User: How can a helical minibinder cover a patch where aromatic and aliphatic side chains lie among polar and acidic ones, without burying groups that need water? The target is a CdiI immunity protein domain-containing protein from Gimesia.

Target sequence: MSQTSEATKGDRMAAEDLIGMVDTTYEYFGALGDWHQDPDGVDAVHEVRDRMVRDLEMFEGDPSKSEVAELCREWRALRIELRGEATYPPDMFIESVCQVIEIS

Starting binder: SLEEAVEEIEELAEEVLKDLKEVKKEIKEDGDDDEESEELEEALIDVHESVDYMLEVAQEHKSKKLAKVVRKFMKKVAKIL

Modelled complex:
Amino acid sequence: MSQTSEATKGDRMAAEDLIGMVDTTYEYFGALGDWHQDPDGVDAVHEVRDRMVRDLEMFEGDPSKSEVAELCREWRALRIELRGEATYPPDMFIESVCQVIEIS
Amino acid sequence: SLEEAVEEIEELAEEVLKDLKEVKKEIKEDGDDDEESEELEEALIDVHESVDYMLEVAQEHKSKKLAKVVRKFMKKVAKIL
């Protein structure tokens, strides 16, 4: 393995790939919400998706794995911020995005 | 083994997608009624449970390959619906 700077560089995740994971999950939950005729749930998931994409786009380059882990913690905390209790499907959307990212 | 897990997950995905397509086709041809709406809800519950299971298996194996399979499944579900 290379020097410390090479290890730090190899510790990055492509922002474009992360946004793709968010959007794939978003399309899945959006389709489910449309079929359940749950426009409030669809709107809530859309708002969370926009926040996630904005957070990822705010990095000047590709975020480190540590920065991505912090984002996932922040996104999971949104469930409390939205109502002070978990709500479906935004709760499941958030958890699914984080799990997809964490196993990628 | 990872190879066995991948094969199992791909087979599950294929079966669930087939069932979902069949229910969607019935609704499109006959219109929406109480029986078909109930079948769709059951198929969507199966989809949700399958995604949860696939993610659990992918986490257990810490496998990027399984993660890709899950993402493809999500894309296919969205396309059917």

Advisor: It has to match both shape and polarity, here mainly through its second and third helices. Each step mutates the template, the best binder so far. All structures and binding effects here are computed predictions, not measurements.

User: What does Gln59→Thr + Ala67→Arg do?

Advisor: Both original residues touch target Ile103. The pair comes out far behind in the prediction, with no reliable placement on the target. Arginine may crowd Ile103, but neither mutation is tested alone.

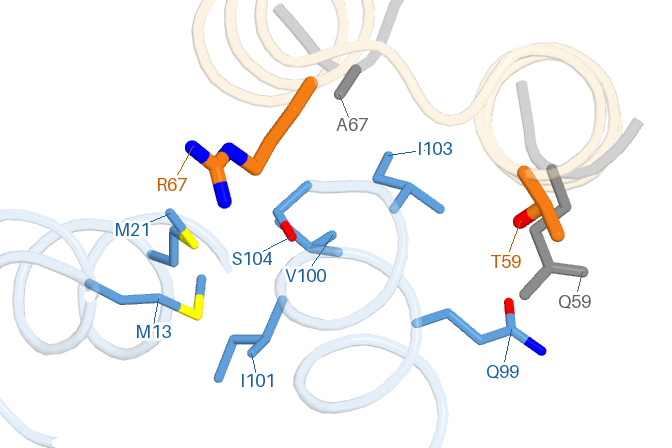
Gln59→Thr + Ala67→Arg near target Ile103, with old side chains gray, new ones orange and target residues blue. Only one of the repeated predictions is pictured each time, with dashes for its possible hydrogen bonds; the text follows the consensus of the predictions, so the two can differ.

User: And Ala78→Leu?

Advisor: Ala78, in helix 3, rests against target Glu27. Predicted binding is sharply reduced, and the binder's position becomes uncertain. There is probably too little room for leucine.

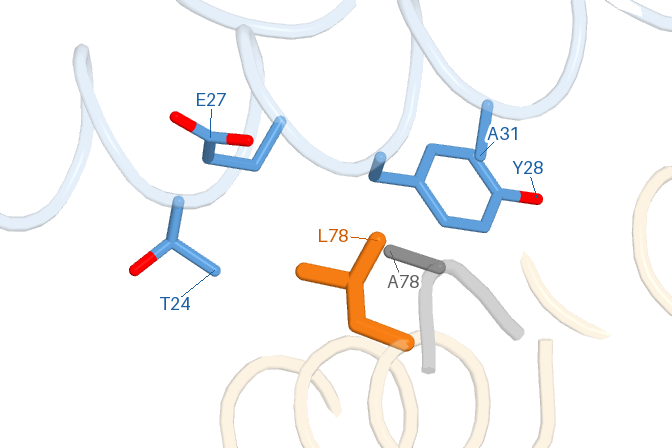
Ala78→Leu beside target Glu27 and Tyr28.

User: What about Met74→Phe?

Advisor: Met74, in helix 3, contacts target Thr25 and Tyr28. The mutant underperforms in silico. Phenylalanine keeps both partners and adds target Thr24, while binder Leu55 gains target Ser96. Despite the added contact, a rigid ring may fit less comfortably than flexible methionine.

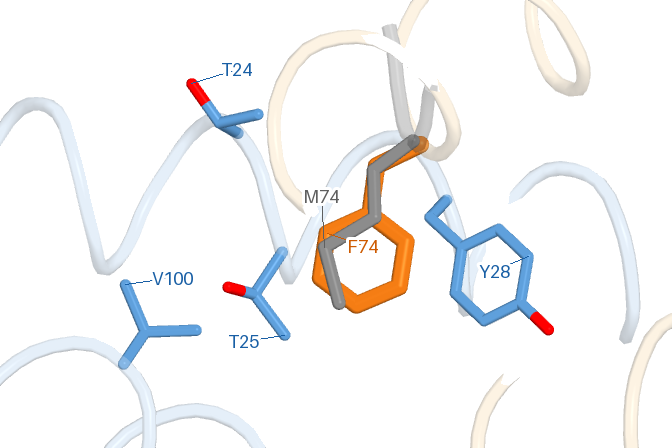
Met74→Phe among target Thr24, Thr25 and Tyr28.

User: How does Leu55→Tyr fare?

Advisor: Leu55, in helix 2, lies against target Gln99. The predicted effect is strongly negative, and no convincing complex emerges. Tyrosine's longer, hydroxyl-tipped side chain may not fit against the target helix.

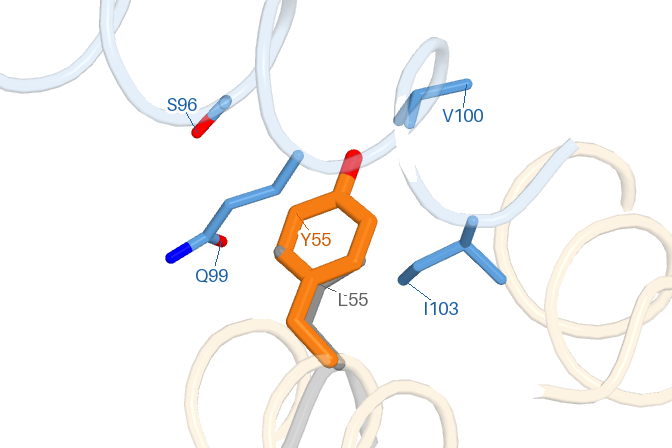
Leu55→Tyr near target Ser96 and Gln99.

User: And His48→Phe?

Advisor: His48, in helix 2, meets target Phe29, Leu32 and Met92. Predicted binding is improved, and this becomes the template. Phenylalanine contacts target Phe29, Tyr88 and Met92. These largely nonpolar neighbours probably prefer a ring without nitrogens that need hydrogen-bond partners.

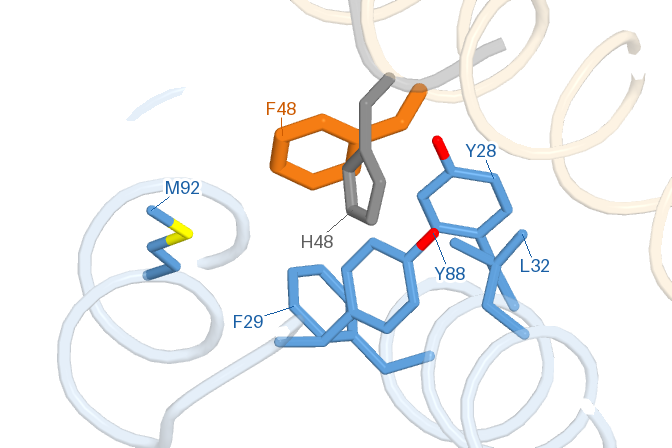
His48→Phe among target Phe29, Tyr88 and Met92.

User: What happens with Arg71→Ala?

Advisor: Arg71, in helix 3, lies across target Met21 and Val100. Alanine falls far behind in the prediction, leaving no dependable binding arrangement. Arginine's hydrocarbon stem likely supplies packing that a methyl group cannot.

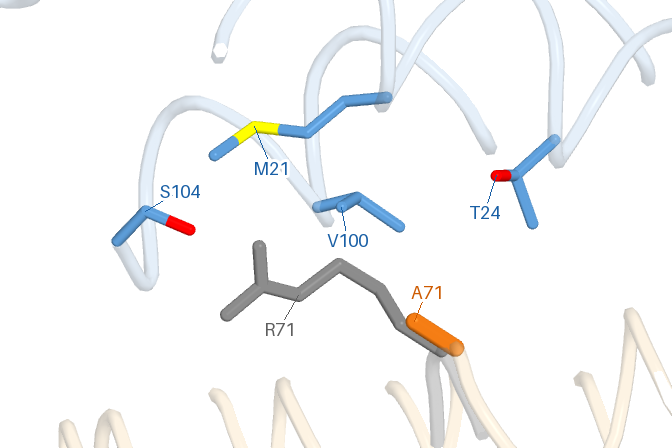
Arg71→Ala near target Met21 and Val100.

User: And Leu44→Ile?

Advisor: Leu44, in helix 2, touches target Leu32 and Trp35. The predicted effect is negative. Isoleucine keeps both partners, so the contacts do not explain the loss.

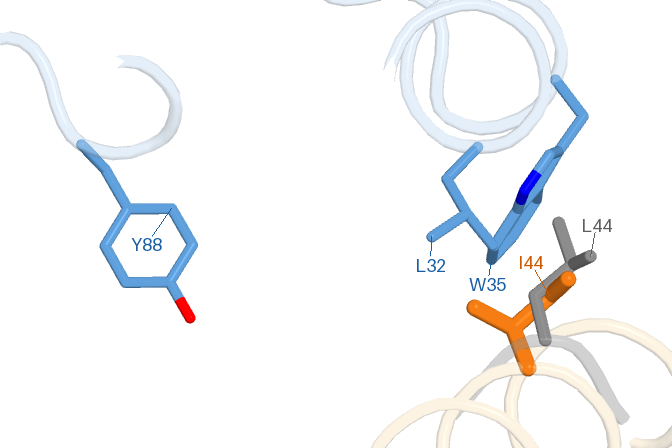
Leu44→Ile beside target Leu32 and Trp35.

User: What does Glu41→Arg do?

Advisor: Glu41, in helix 2, leans on target His36. The mutant underperforms badly in silico and cannot be placed with confidence. Arginine's bulk or charge may be unwelcome there, though the cause is unclear.

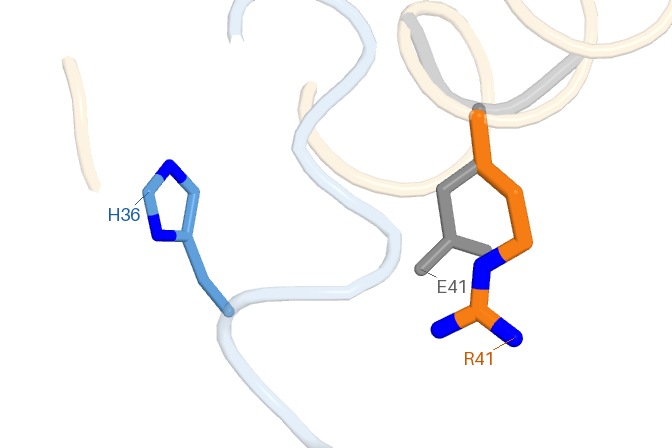
Glu41→Arg near target His36.

User: How about Lys75→Val?

Advisor: Lys75, in helix 3, contacts target Thr24. Predicted binding is reduced. Valine only grazes Thr24, although binder Leu44 picks up target His36. The shorter side chain probably lacks the reach, and valine generally suits helices less well.

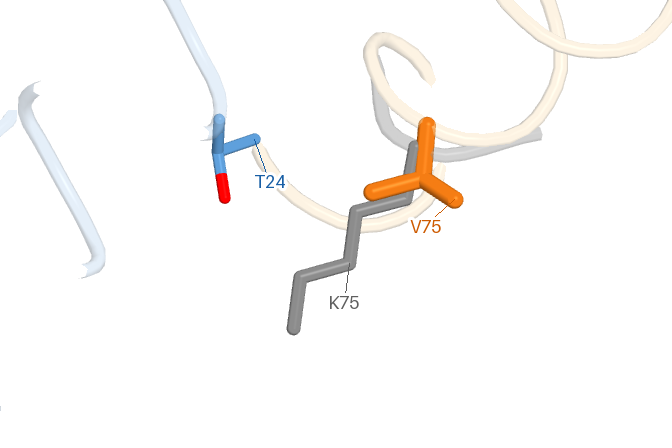
Lys75→Val beside target Thr24.

User: What comes of Glu14→Asp + Leu44→Lys?

Advisor: Glu14, in helix 1, has no lasting target contact, while Leu44 touches target Leu32 and Trp35. The pair comes out ahead in the prediction, and both enter the template. Lys44 lies against target Leu32, hydrogen-bonds to its backbone and forms a salt bridge with target Asp34. Binder Leu40 loses target Trp35, binder Phe48 loses target Tyr88, and binder Glu41 now sits near the similarly charged Asp34. Lysine's polar bonds plausibly outweigh these costs, but this step cannot separate the two mutations.

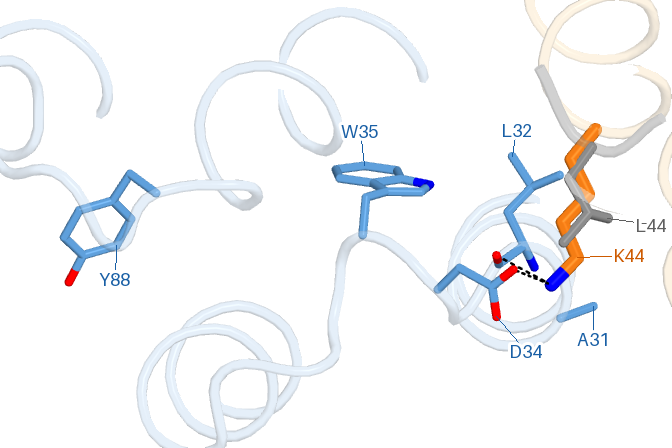
Leu44→Lys with target Leu32, Asp34 and Trp35.

User: And Glu41→Lys?

Advisor: Glu41 holds its negative charge close to target Asp34. Predicted binding is essentially unchanged, so the template stays. Lysine just brushes target Gln37, suggesting that the apparent repulsion costs little.

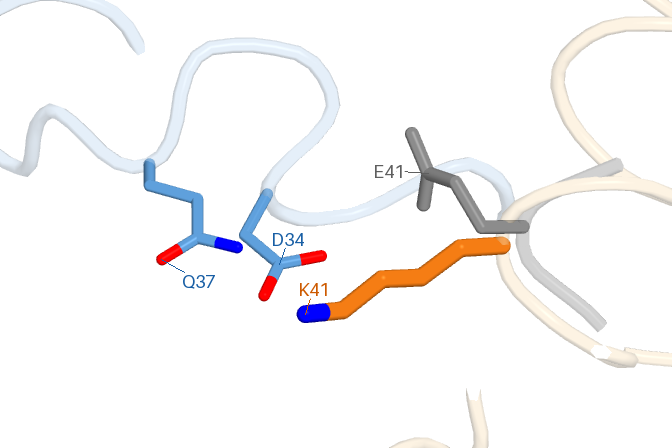
Glu41→Lys near target Asp34 and Gln37.

User: What about Asp52→Gln?

Advisor: Asp52, in helix 2, has no consistent partner on the target. The mutant comes out about level in the prediction and is not kept. Glutamine skims target Ser96 and Gln99, probably too lightly to matter.

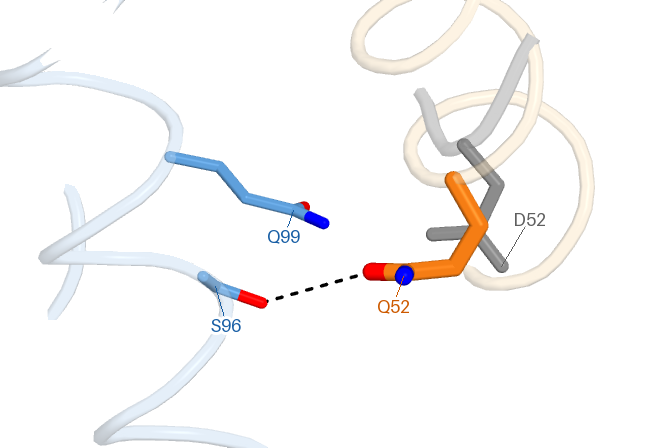
Asp52→Gln near target Ser96 and Gln99.

User: How does Arg71→Lys compare?

Advisor: Arg71 still spans target Met21 and Val100. Lysine underperforms in silico. It keeps Val100 and hydrogen-bonds to target Ser104, but loses Met21. Since the charge is preserved, covering Met21 seems to matter more than the new bond.

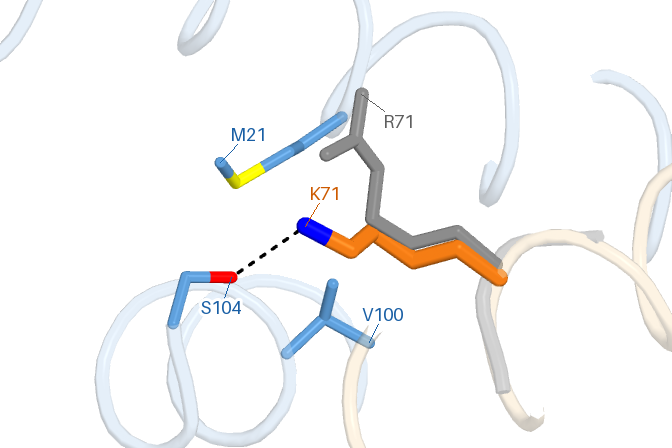
Arg71→Lys with target Met21, Val100 and Ser104.

User: And Met74→Lys?

Advisor: In this template, Met74 touches target Thr24, Tyr28 and Val100. Predicted binding is greatly reduced, with no trustworthy docked structure. Lysine is similarly flexible, so burying its charge is the likely problem.

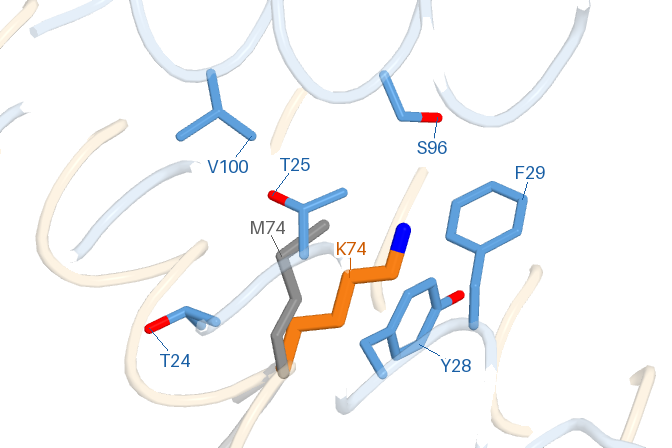
Met74→Lys laid onto the earlier design's pose, near target Thr24, Tyr28 and Val100.

User: What does Val51→Thr do?

Advisor: Val51, in helix 2, sits against target Tyr28. The predicted effect is strongly negative, and the binding geometry is unresolved. Threonine swaps a methyl for a hydroxyl at similar size, which suggests this spot needs to stay nonpolar.

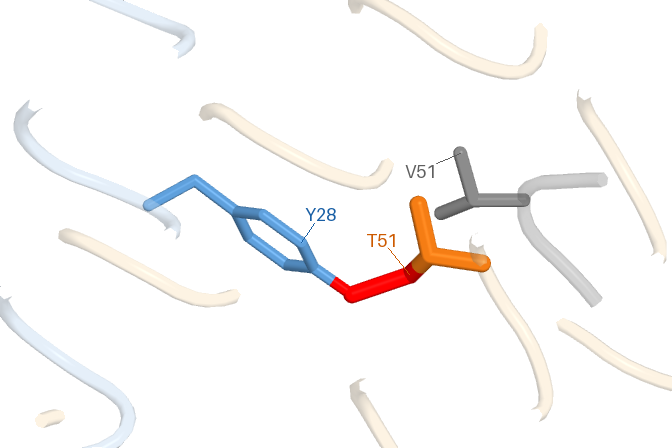
Val51→Thr beside target Tyr28.

User: And Ala58→Val?

Advisor: Ala58, in helix 2, touches target Ile103. Valine comes out far behind in the prediction. It keeps Ile103, but binder Lys44 loses its salt bridge, binder Glu41 parts from target Asp34, and binder Met74 loses target Thr24. The extra bulk may shift the whole binder.

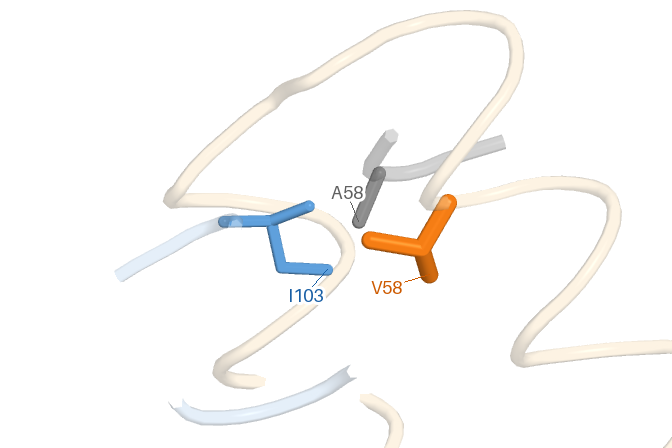
Ala58→Val beside target Ile103.

User: What about Phe48→Met?

Advisor: Phe48 now contacts target Leu32 and Met92. Predicted binding drops steeply. Methionine touches target Tyr28, Leu32 and Trp35, with a backbone hydrogen bond to Tyr28, but leaves Met92. Binder Lys44 loses its salt bridge, and binder Met74 loses target Thr24. A nonpolar ring seems to seat the helix better than a flexible chain.

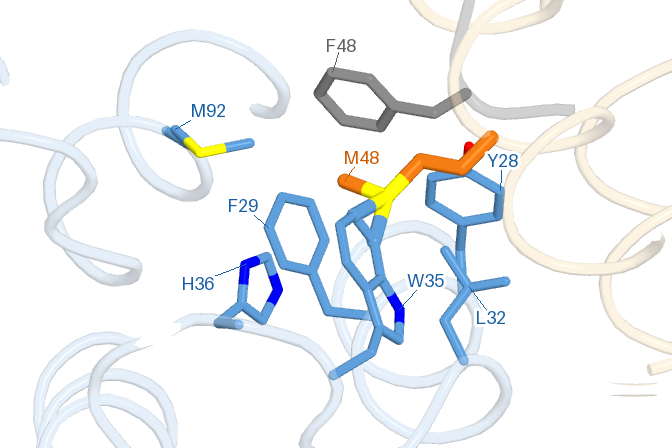
Phe48→Met among target Tyr28, Leu32, Trp35 and Met92.

User: How does Leu81→Ile fare?

Advisor: Leu81, at the binder's C-terminus, meets target Ala31 and Leu32. The mutant underperforms by a wide margin in silico. Isoleucine keeps both and adds target Trp35, while binder Glu41 is no longer near target Asp34. These contacts leave the drop unexplained.

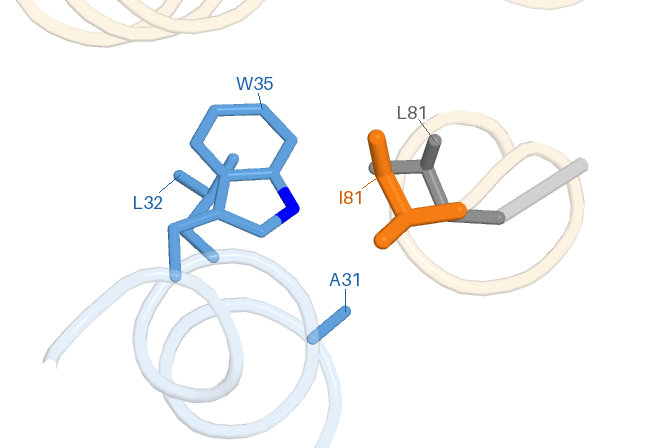
Leu81→Ile near target Ala31, Leu32 and Trp35.

User: And Arg71→Leu?

Advisor: Arg71 rests on target Met21 and Val100. Leucine outperforms it in silico and joins the template. It holds both partners and adds target Thr24, while binder Met74 gives up Val100. Leucine probably covers this nonpolar patch without the cost of partly burying a charge.

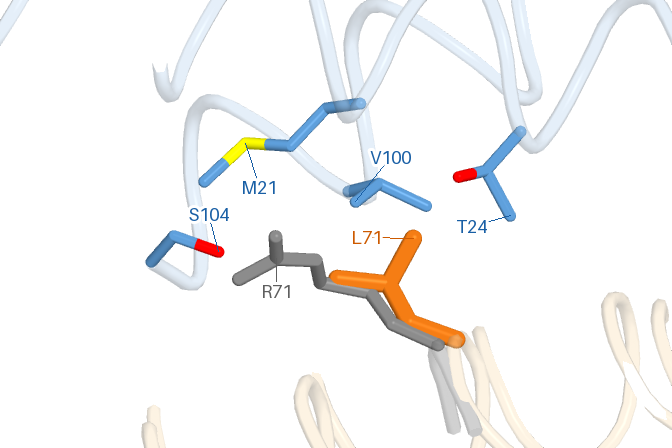
Arg71→Leu among target Met21, Thr24 and Val100.

User: Which design is best overall?

Advisor: The one carrying Glu14→Asp + Leu44→Lys + His48→Phe + Arg71→Leu. It comes out far ahead of the start in the prediction, with a confidently modelled interface.

Final binder: SLEEAVEEIEELADEVLKDLKEVKKEIKEDGDDDEESEELEEAKIDVFESVDYMLEVAQEHKSKKLAKVVLKFMKKVAKIL

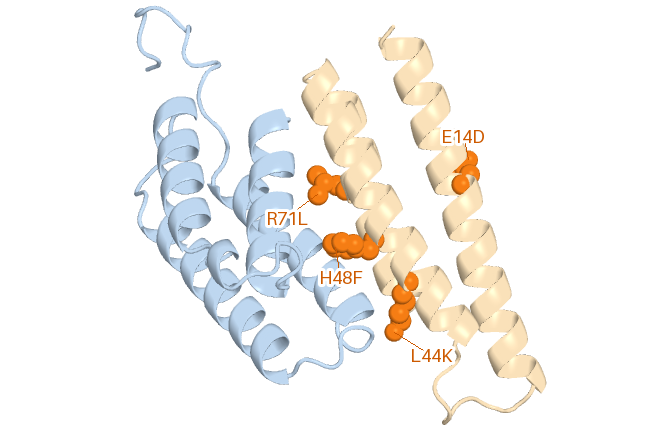
The final complex, with the target pale blue, the binder pale orange and the mutated side chains as orange spheres.

User: What does this target want from a binder?

Advisor: The predictions favor a closely fitted nonpolar face on helices 2 and 3. Binder Val47, Val51, Met74 and Val77 gather around target Tyr28. Position 48 does best with a nonpolar ring against target Phe29, Leu32 and Met92, and position 71 with an aliphatic chain reaching target Met21 and Val100. At the edge, binder Lys44 pairs with target Asp34, though its predicted benefit is seen only alongside Glu14→Asp.

They also favor keeping alanine at binder positions 58 and 78, leucine at 55 and 81, and lysine's reach at 75. They argue against a hydroxyl at 51, a charge or ring at 74, arginine at 41, and isoleucine in place of leucine at 44 or 81.